A phenylalanine on one of the target's helices was the landmark of this site, with side chains from both a helix and a strand of the starting binder gathered around its ring. The target was a bacterial Mut7-C RNAse domain-containing protein, and the binder was a 67-residue minibinder. All structures and binding outcomes here were computed, and none was measured.

Target sequence: MKFICDAMLGKLAKYLRILGFDAEYTKDSKILEHYKGKTDAPYFLTRTIKKGGYERTIVILSDKAREQLHEIRELIHPFIDSAKVMNRCIECNIDLMGVQKKHIEQKVPEFVYHQYEQFKECPRCRKVYWEGSHTTGMTELIREIMEHAEMKAEKNSPGRKDVKSKKGLSQNGET

Starting binder, the initial working design: MLEVEIASAEEIREAGAWYRARGHTIRRVDAPDEDLLGSDAALFILDLDTRELTLYDIDDGEFYLVQ

Modelled complex:
């Protein structure tokens, strides 16, 4: 599942990359002409209604990236793969590569080097990622999306009770 | 040159405690780069030239130099 994020949706593109999705950010919608009529065409996410009708267009209404992610939660929830979470560079939109800890000692703060054992690196920009490098607020947002979809599925299923939400989910200003 | 790493609020708090336990002083400072003001993520900010570490705490919006 691939996304093309229009102007003003750069933060949403980064959230999608954290979740493991291929999410391209562009200010030039001419890229959509490349995908017209294809069966594996990406979803186009945009703030504005556009003439000329790219079939897989989704209009995003909220200004805040966390709310924008919630607007598409039903679409993305079934395709979130835990093995791909935090496996894509949030800046370059490419897969990360595992890297030996000894090779990145000088690229991270001393605290990080001592606290974590598994590191990944972007082969393009060389940014280093570790198990906790996504924010705690991002982890809580992912959990919230997963729990919300589960609550809706339980609500729609015969004989299921509505699950009382775990209100401990933090909405920290992590964006 | 600054290397900016995305962190969590918990990581920044844990890092602060880790450095204090090792005798470091943590002091509030101005943002090391104006482009970092208003960041929506907690940050580790490493100066690759001096190796100074600045912590950005998303909960209070302040920058802290580790000395």
């Amino acid at each position: 599942m691939k996304f093309i994020c229009d102007a003003m949706l750069g933060k949403l593109a980064k959230y999608l990359r954290i979740l493991g999705f291929d999410a391209e950010y562009t200010k030039d919608s001419k890229i959509l002409e490349h995908y017209k009529g294809k069966t594996d065409a990406p979803y186009f996410l945009t703030r504005t209604i556009k003439k000329g009708g790219y079939e897989r267009t989704i209009v995003i209404l909220s200004d805040k990236a966390r709310e924008q992610l919630h607007e598409i939660r039903e679409l993305i929830h079934p395709f979130i793969d835990s093995a791909k979470v935090m496996n894509r560079c949030i800046e370059c939109n490419i897969d990360l590569m595992g890297v030996q800890k000894k090779h990145i000692e000088q690229k991270v703060p001393e605290f990080v080097y001592h606290q974590y054992e598994q590191f990944k690196e972007c082969p393009r920009c060389r940014k280093v990622y570790w198990e906790g490098s996504h924010t705690t607020g991002m982890t809580e947002l992912i959990r919230e999306i997963m729990e919300h979809a589960e609550m809706k599925a339980e609500k729609n299923s015969p004989g299921r009770k509505d699950v009382k939400s775990k209100k401990g989910l933090s909405q920290n200003g992590e964006t | 040159m600054l290397e900016v790493e995305i962190a969590s609020a918990e990581e920044i708090r844990e890092a602060g405690a880790w450095y204090r336990a090792r005798g470091h002083t943590i002091r509030r400072v101005d943002a090391p780069d104006e482009d970092l003001l208003g960041s929506d993520a907690a940050l580790f900010i490493l100066d690759l030239d001096t190796r100074e570490l600045t912590l950005y705490d998303i909960d209070d919006g302040e920058f802290y130099l580790v000395q």

The first mutant changed the binder's isoleucine 6 to histidine and phenylalanine 44 to isoleucine. Ile6, on strand 1, had rested against target Ile90, and Phe44, on strand 3, against target Pro109, Phe111, Val112 and Trp130. The predicted verdict was destabilizing for binding. Losing an aromatic ring from that hydrophobic patch was a plausible cause, but the two mutations were not separated.

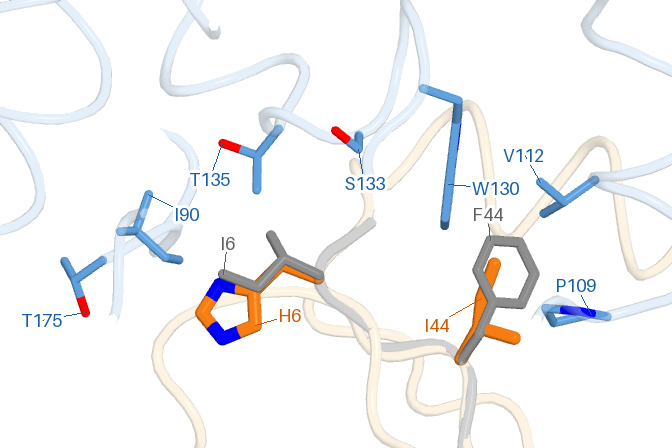
Isoleucine 6 to histidine and phenylalanine 44 to isoleucine, with old side chains gray, new ones orange, and target residues, including Ile90, Pro109, Val112 and Trp130, blue. Each close-up shows one of several predicted models, with close polar atoms joined by dashes; the text counts only contacts that most of the models share.

The binder was next modified through glutamate 14 to leucine, where helix 1 leaned on target Phe111, and its predicted affinity fell sharply. The mutant could not be placed reliably on the target, so no contacts explained why a greasier neighbor for the ring fared so poorly.

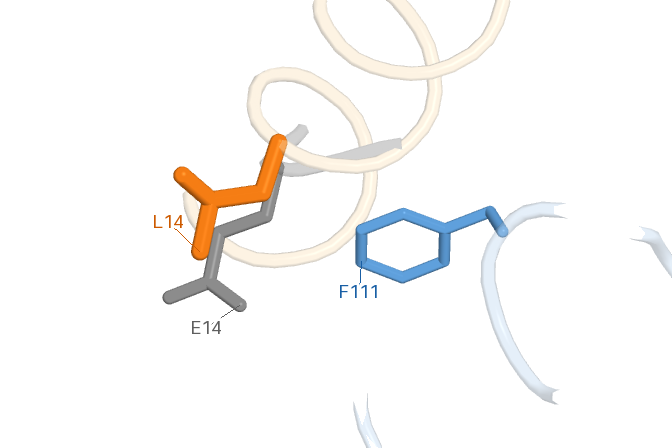
Glutamate 14 to leucine, with target Phe111.

Isoleucine 6 to alanine came paired with aspartate 40 to asparagine. Ile6 had touched target Ile90, while Asp40, in a binder loop, had formed a salt bridge with target Lys11. What the pair did was reduce predicted binding. Either the smaller hydrophobic surface or the missing charge could have been responsible.

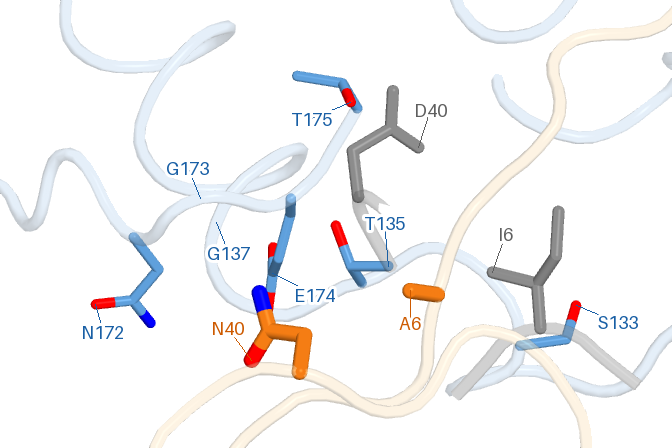
Isoleucine 6 to alanine and aspartate 40 to asparagine, with target Ser133, Thr135 and Gly137.

Aspartate 40 to glutamate lengthened the acid that had paired with target Lys11. It appeared highly detrimental to modelled binding. No dependable pose emerged, but because the charge was conserved, the reach or shape of this loop residue probably mattered.

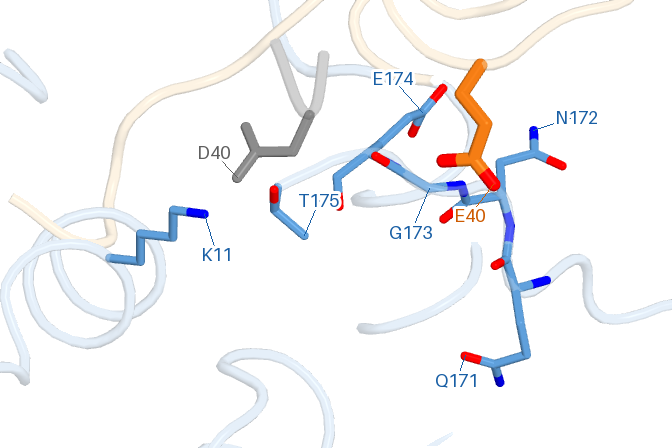
Aspartate 40 to glutamate, with target Lys11 and Gln171 through Thr175.

Binding was then assessed for alanine 7 to histidine with serine 8 to leucine. In the loop after strand 1, Ala7 had only grazed target Thr135, and Ser8 target His134 and Thr136. The mutant was predicted to bind far less strongly than the working design. The loop may have had little room for larger side chains, though neither mutation could be blamed alone.

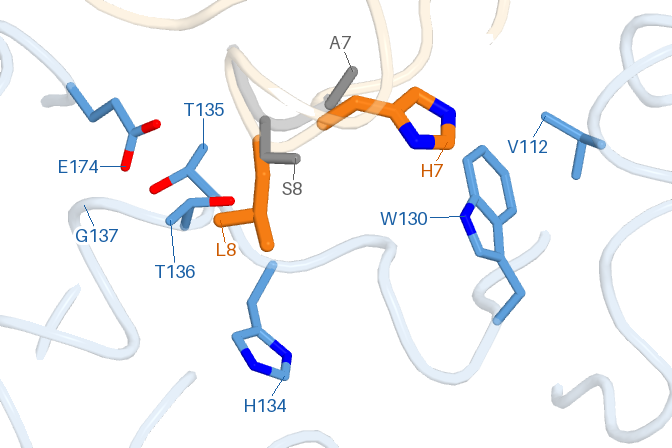
Alanine 7 to histidine and serine 8 to leucine, with target His134, Thr135 and Thr136.

Alanine 15 to leucine enlarged a helix 1 residue whose methyl group had sat against target Phe111. All told, the mutant bound much more weakly in the prediction. Alanine probably let the helix lie close to the ring, where leucine would have crowded it.

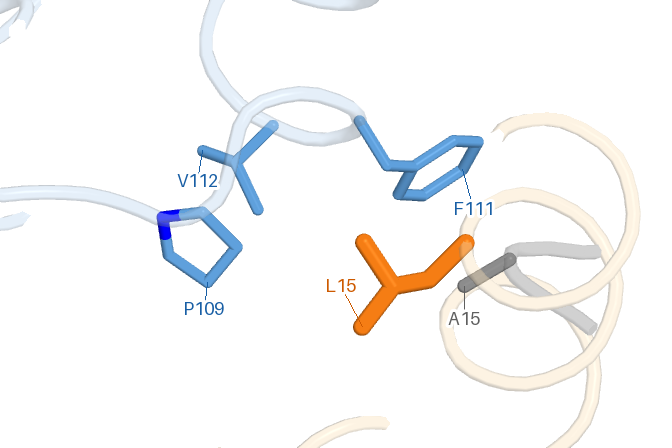
Alanine 15 to leucine, with target Pro109, Phe111 and Val112.

The next change was valine 4 to tryptophan, where the backbone of strand 1 had hydrogen-bonded to target Lys127. The computed verdict was strongly destabilizing for binding. A backbone contact did not directly explain this, but valine favors strands, and a bulky indole may have disturbed the local geometry.

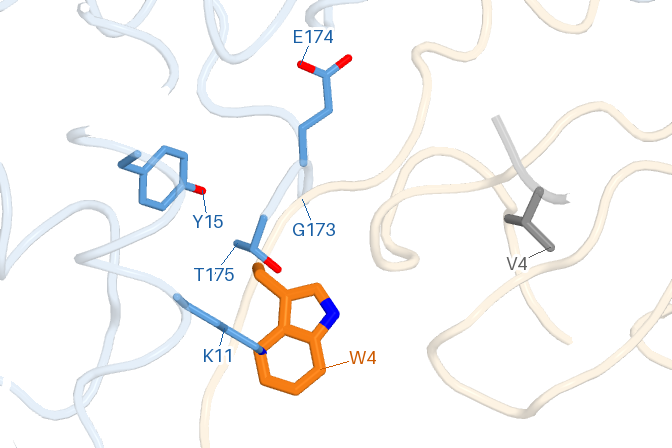
Valine 4 to tryptophan, with target Lys11 and Tyr15.

Helix 1 was modified through glutamate 11 to phenylalanine and glutamate 14 to tyrosine. Glu11 had hydrogen-bonded to target Tyr116 and Trp130 and touched Gly132, while Glu14 had met target Phe111. Predicted affinity fell. With two acids exchanged for rings at once and no trustworthy pose, the loss could not be assigned to either.

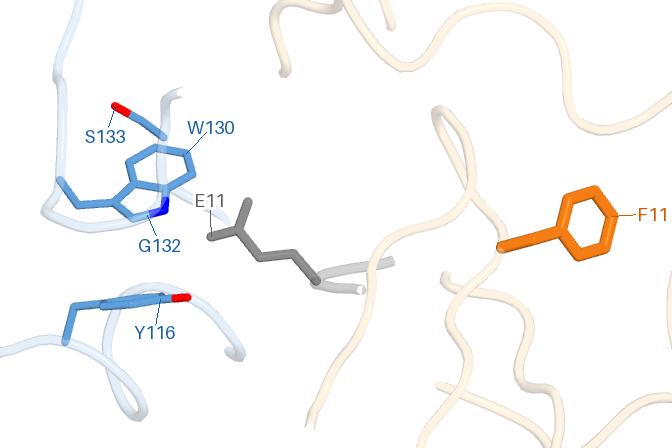
Glutamate 11 to phenylalanine, with target Tyr116, Trp130, Gly132 and Ser133.

Serine 8 to asparagine altered a binder loop residue that had brushed target His134 and Thr136. Its effect was to reduce modelled binding. Like the earlier mutant carrying leucine here, it was consistent with a preference for a small side chain.

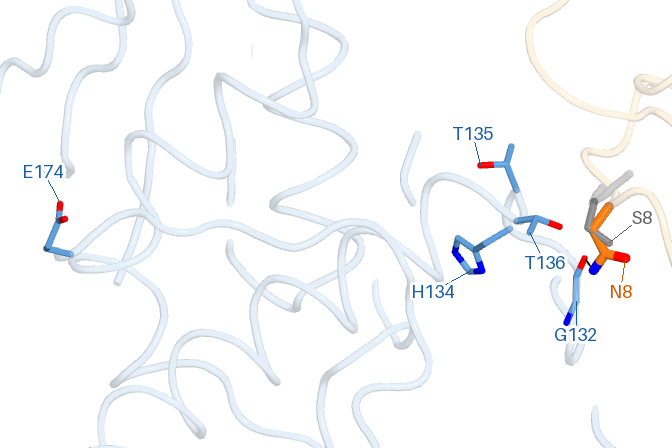
Serine 8 to asparagine, with target His134, Thr135 and Thr136.

Glutamate 14 to phenylalanine, again at the binder's contact with target Phe111, appeared detrimental to predicted binding. Leucine, phenylalanine and, in a double mutant, tyrosine had all trailed glutamate, suggesting that its charge or polarity contributed something the contacts did not reveal.

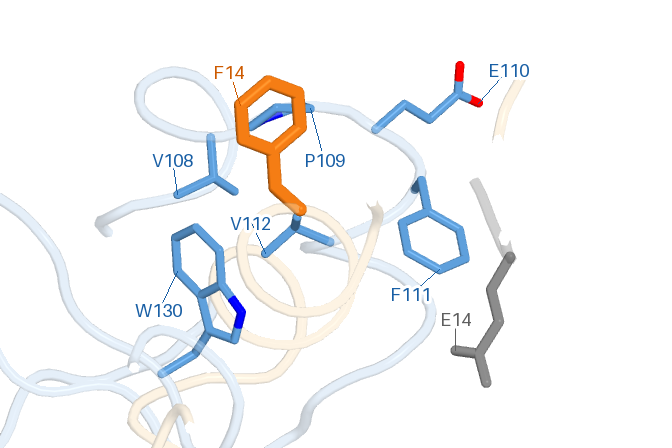
Glutamate 14 to phenylalanine, with target Glu110, Phe111 and Val112.

Leucine 53 to methionine was assessed next, on strand 4, where the leucine had lain against target Pro109. The mutant was expected to bind far less strongly than the working design. Both side chains are hydrophobic, so branched leucine may simply have fitted the proline ring better than flexible methionine.

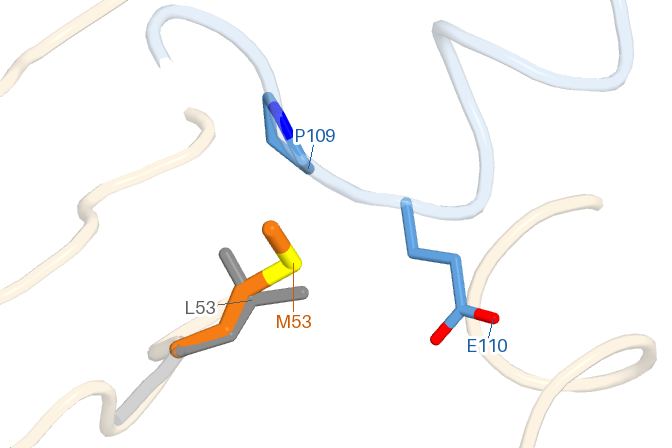
Leucine 53 to methionine, with target Pro109 and Glu110.

Tyrosine 19 to lysine replaced a helix 1 residue that had both pressed on target Phe111 and hydrogen-bonded to its backbone. Overall, the mutant's computed binding was weaker. Lysine can donate a hydrogen bond, but it presumably could not replace the ring's flat packing surface.

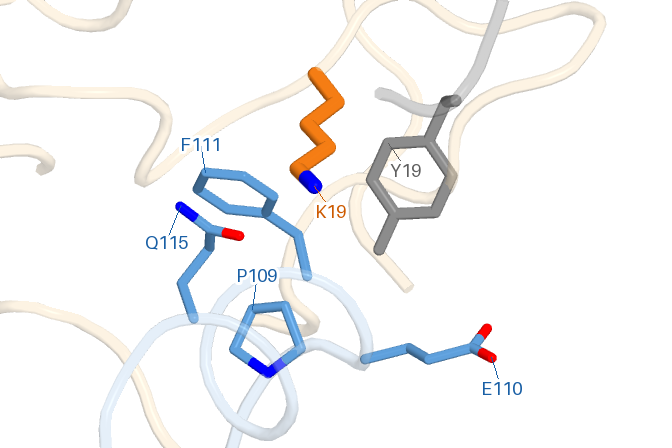
Tyrosine 19 to lysine, with target Pro109, Glu110, Phe111 and Gln115.

Glutamate 5 to aspartate shortened a strand 1 residue that had made a salt bridge with target Lys127 and leaned on Trp130. The predicted verdict was heavily destabilizing for binding. Aspartate kept the charge, but its smaller nonpolar surface and poor fit to strands may have been costly.

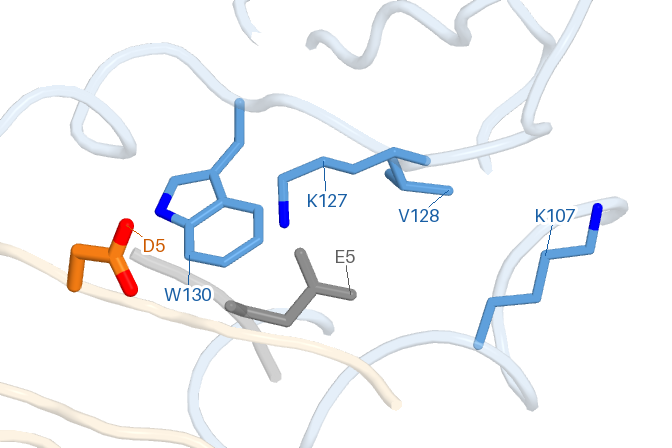
Glutamate 5 to aspartate, with target Lys127, Val128 and Trp130.

The same binder position was modified through glutamate 5 to valine, removing the acid that had engaged target Lys127 and Trp130. Predicted affinity rose, and this mutant became the working design. Val5 kept the Trp130 contact without the salt bridge, the pose shifted, and binder Ile6 left target Ile90. Set beside aspartate, valine suggested that nonpolar packing and strand preference mattered more here than charge.

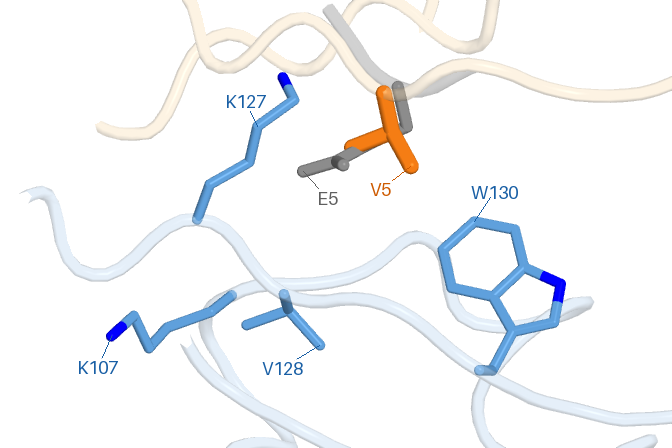
Glutamate 5 to valine, with target Lys127, Val128 and Trp130.

In the working design, now carrying Val5, glutamate 11 to tyrosine replaced the hydrogen-bond partner of target Tyr116 and Trp130. It appeared severely detrimental to modelled binding. No reliable pose showed why, though the ring or its hydroxyl may have fitted too poorly in this setting to repay the glutamate's bonds.

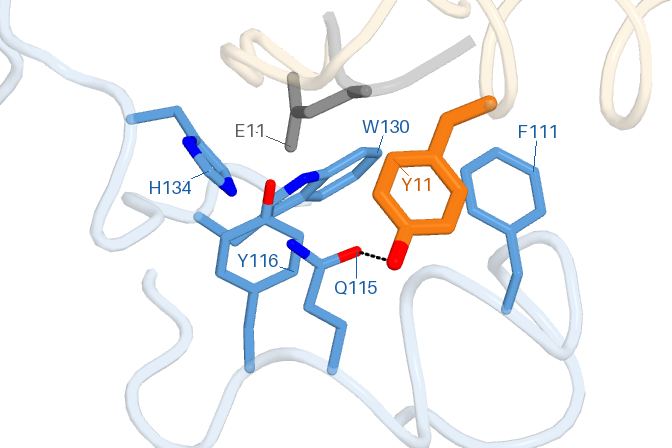
Glutamate 11 to tyrosine, with target Phe111, Tyr116 and Trp130.

Binding was assessed for arginine 51 to histidine, on strand 4, where the arginine had lain along target Gln106 and hydrogen-bonded to its backbone. The mutant was predicted to bind less strongly than the working design. Histidine was probably too short to make the same bond.

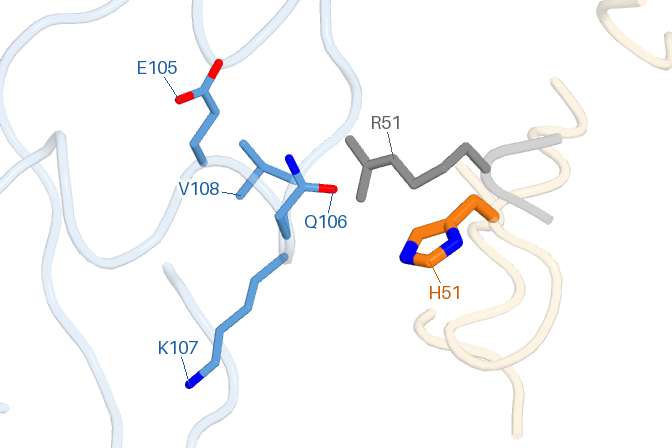
Arginine 51 to histidine, with target Glu105, Gln106 and Lys107.

Glutamate 3 to histidine came together with alanine 41 to phenylalanine. Glu3, on strand 1, had only skimmed target Lys127 and Val128, and Ala41, in a binder loop, had made no lasting contact. All told, the mutant bound more strongly in the prediction, and both mutations joined Val5 in the working design.

His3 settled against target Lys127, Val128 and Tyr129 and hydrogen-bonded to the Val128 backbone. Phe41 reached a hydrophobic patch of target Tyr15, Ile18, Met138 and Leu141. Binder Ile6 also gained contact with target Ile18 and Met138, and binder Leu37 with target Tyr15. A better-anchored strand and newly buried nonpolar surface could each have helped, but neither mutation was tried alone.

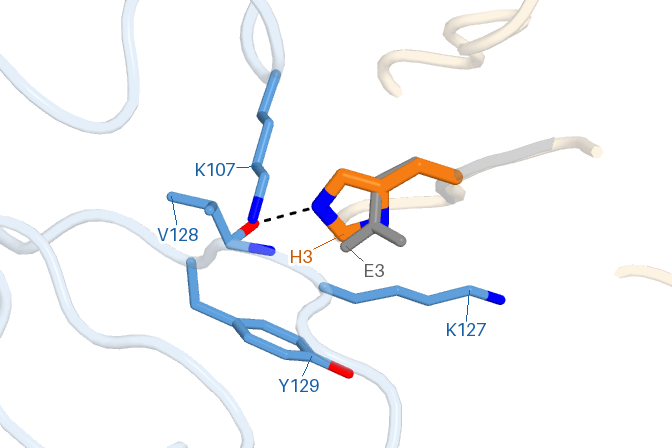
Glutamate 3 to histidine, with target Lys127, Val128 and Tyr129.

Glutamate 11 to phenylalanine was then made by itself, in a working design where Glu11 had hydrogen-bonded to target Tyr116 and Ser133 and rested on the latter. What it did was boost predicted binding, and it was kept. Phe11 nestled among target Phe111, Tyr116 and Trp130. Binder Val5 gained contact with target Ser133, and the Ile6 backbone formed hydrogen bonds with target His134. Binder His3, Ile6 and Leu37 lost their packing against target Val128, Ile18 and Lys11, respectively.

A nonpolar ring plausibly suited this aromatic cluster. The earlier loss with Phe11 had included Tyr14 and came on a different background. Tyr11 had likewise been tried without His3 and Phe41, so its hydroxyl could not be singled out as the fault.

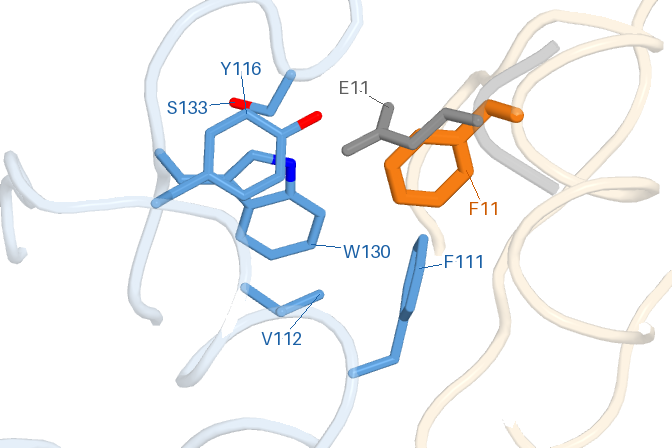
Glutamate 11 to phenylalanine, with target Phe111, Tyr116, Trp130 and Ser133.

The best design overall carried glutamate 3 to histidine, glutamate 5 to valine, glutamate 11 to phenylalanine and alanine 41 to phenylalanine. Its predicted binding was far better than the starting binder's, and its interface was modelled with confidence.

Final sequence: MLHVVIASAEFIREAGAWYRARGHTIRRVDAPDEDLLGSDFALFILDLDTRELTLYDIDDGEFYLVQ

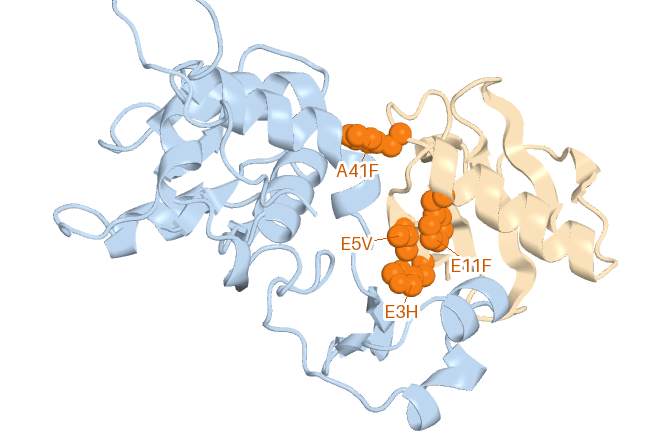
The whole final complex, with the target pale blue, the binder pale orange, and side chains that differ from the start as orange spheres.

The predictions favored a binder that enclosed target Phe111 and its neighbors with aromatic side chains, namely Phe11, Trp18, Tyr19 and Phe44, alongside a small Ala15 and a polar Glu14. Of these, Trp18 was never varied and Phe44 was changed only in a pair. On strand 1 they favored nonpolar Val5 against target Trp130, with Ile6 lying along target His134 and Met138. His3 at the target's Lys127 to Tyr129 strand and Phe41 at its Tyr15 and Met138 patch were favored together. On strand 4 they preferred branched Leu53 on target Pro109 and a long Arg51 reaching the backbone of target Gln106.

They disfavored extra bulk at binder positions 4 and 15 or in the loop at 7 and 8, hydrophobic replacements at 14, lysine at 19 and, in the setting tried, tyrosine at 11. They also warned against trusting conservative substitutions, since aspartate at 5, glutamate at 40 and methionine at 53 each brought a large predicted loss.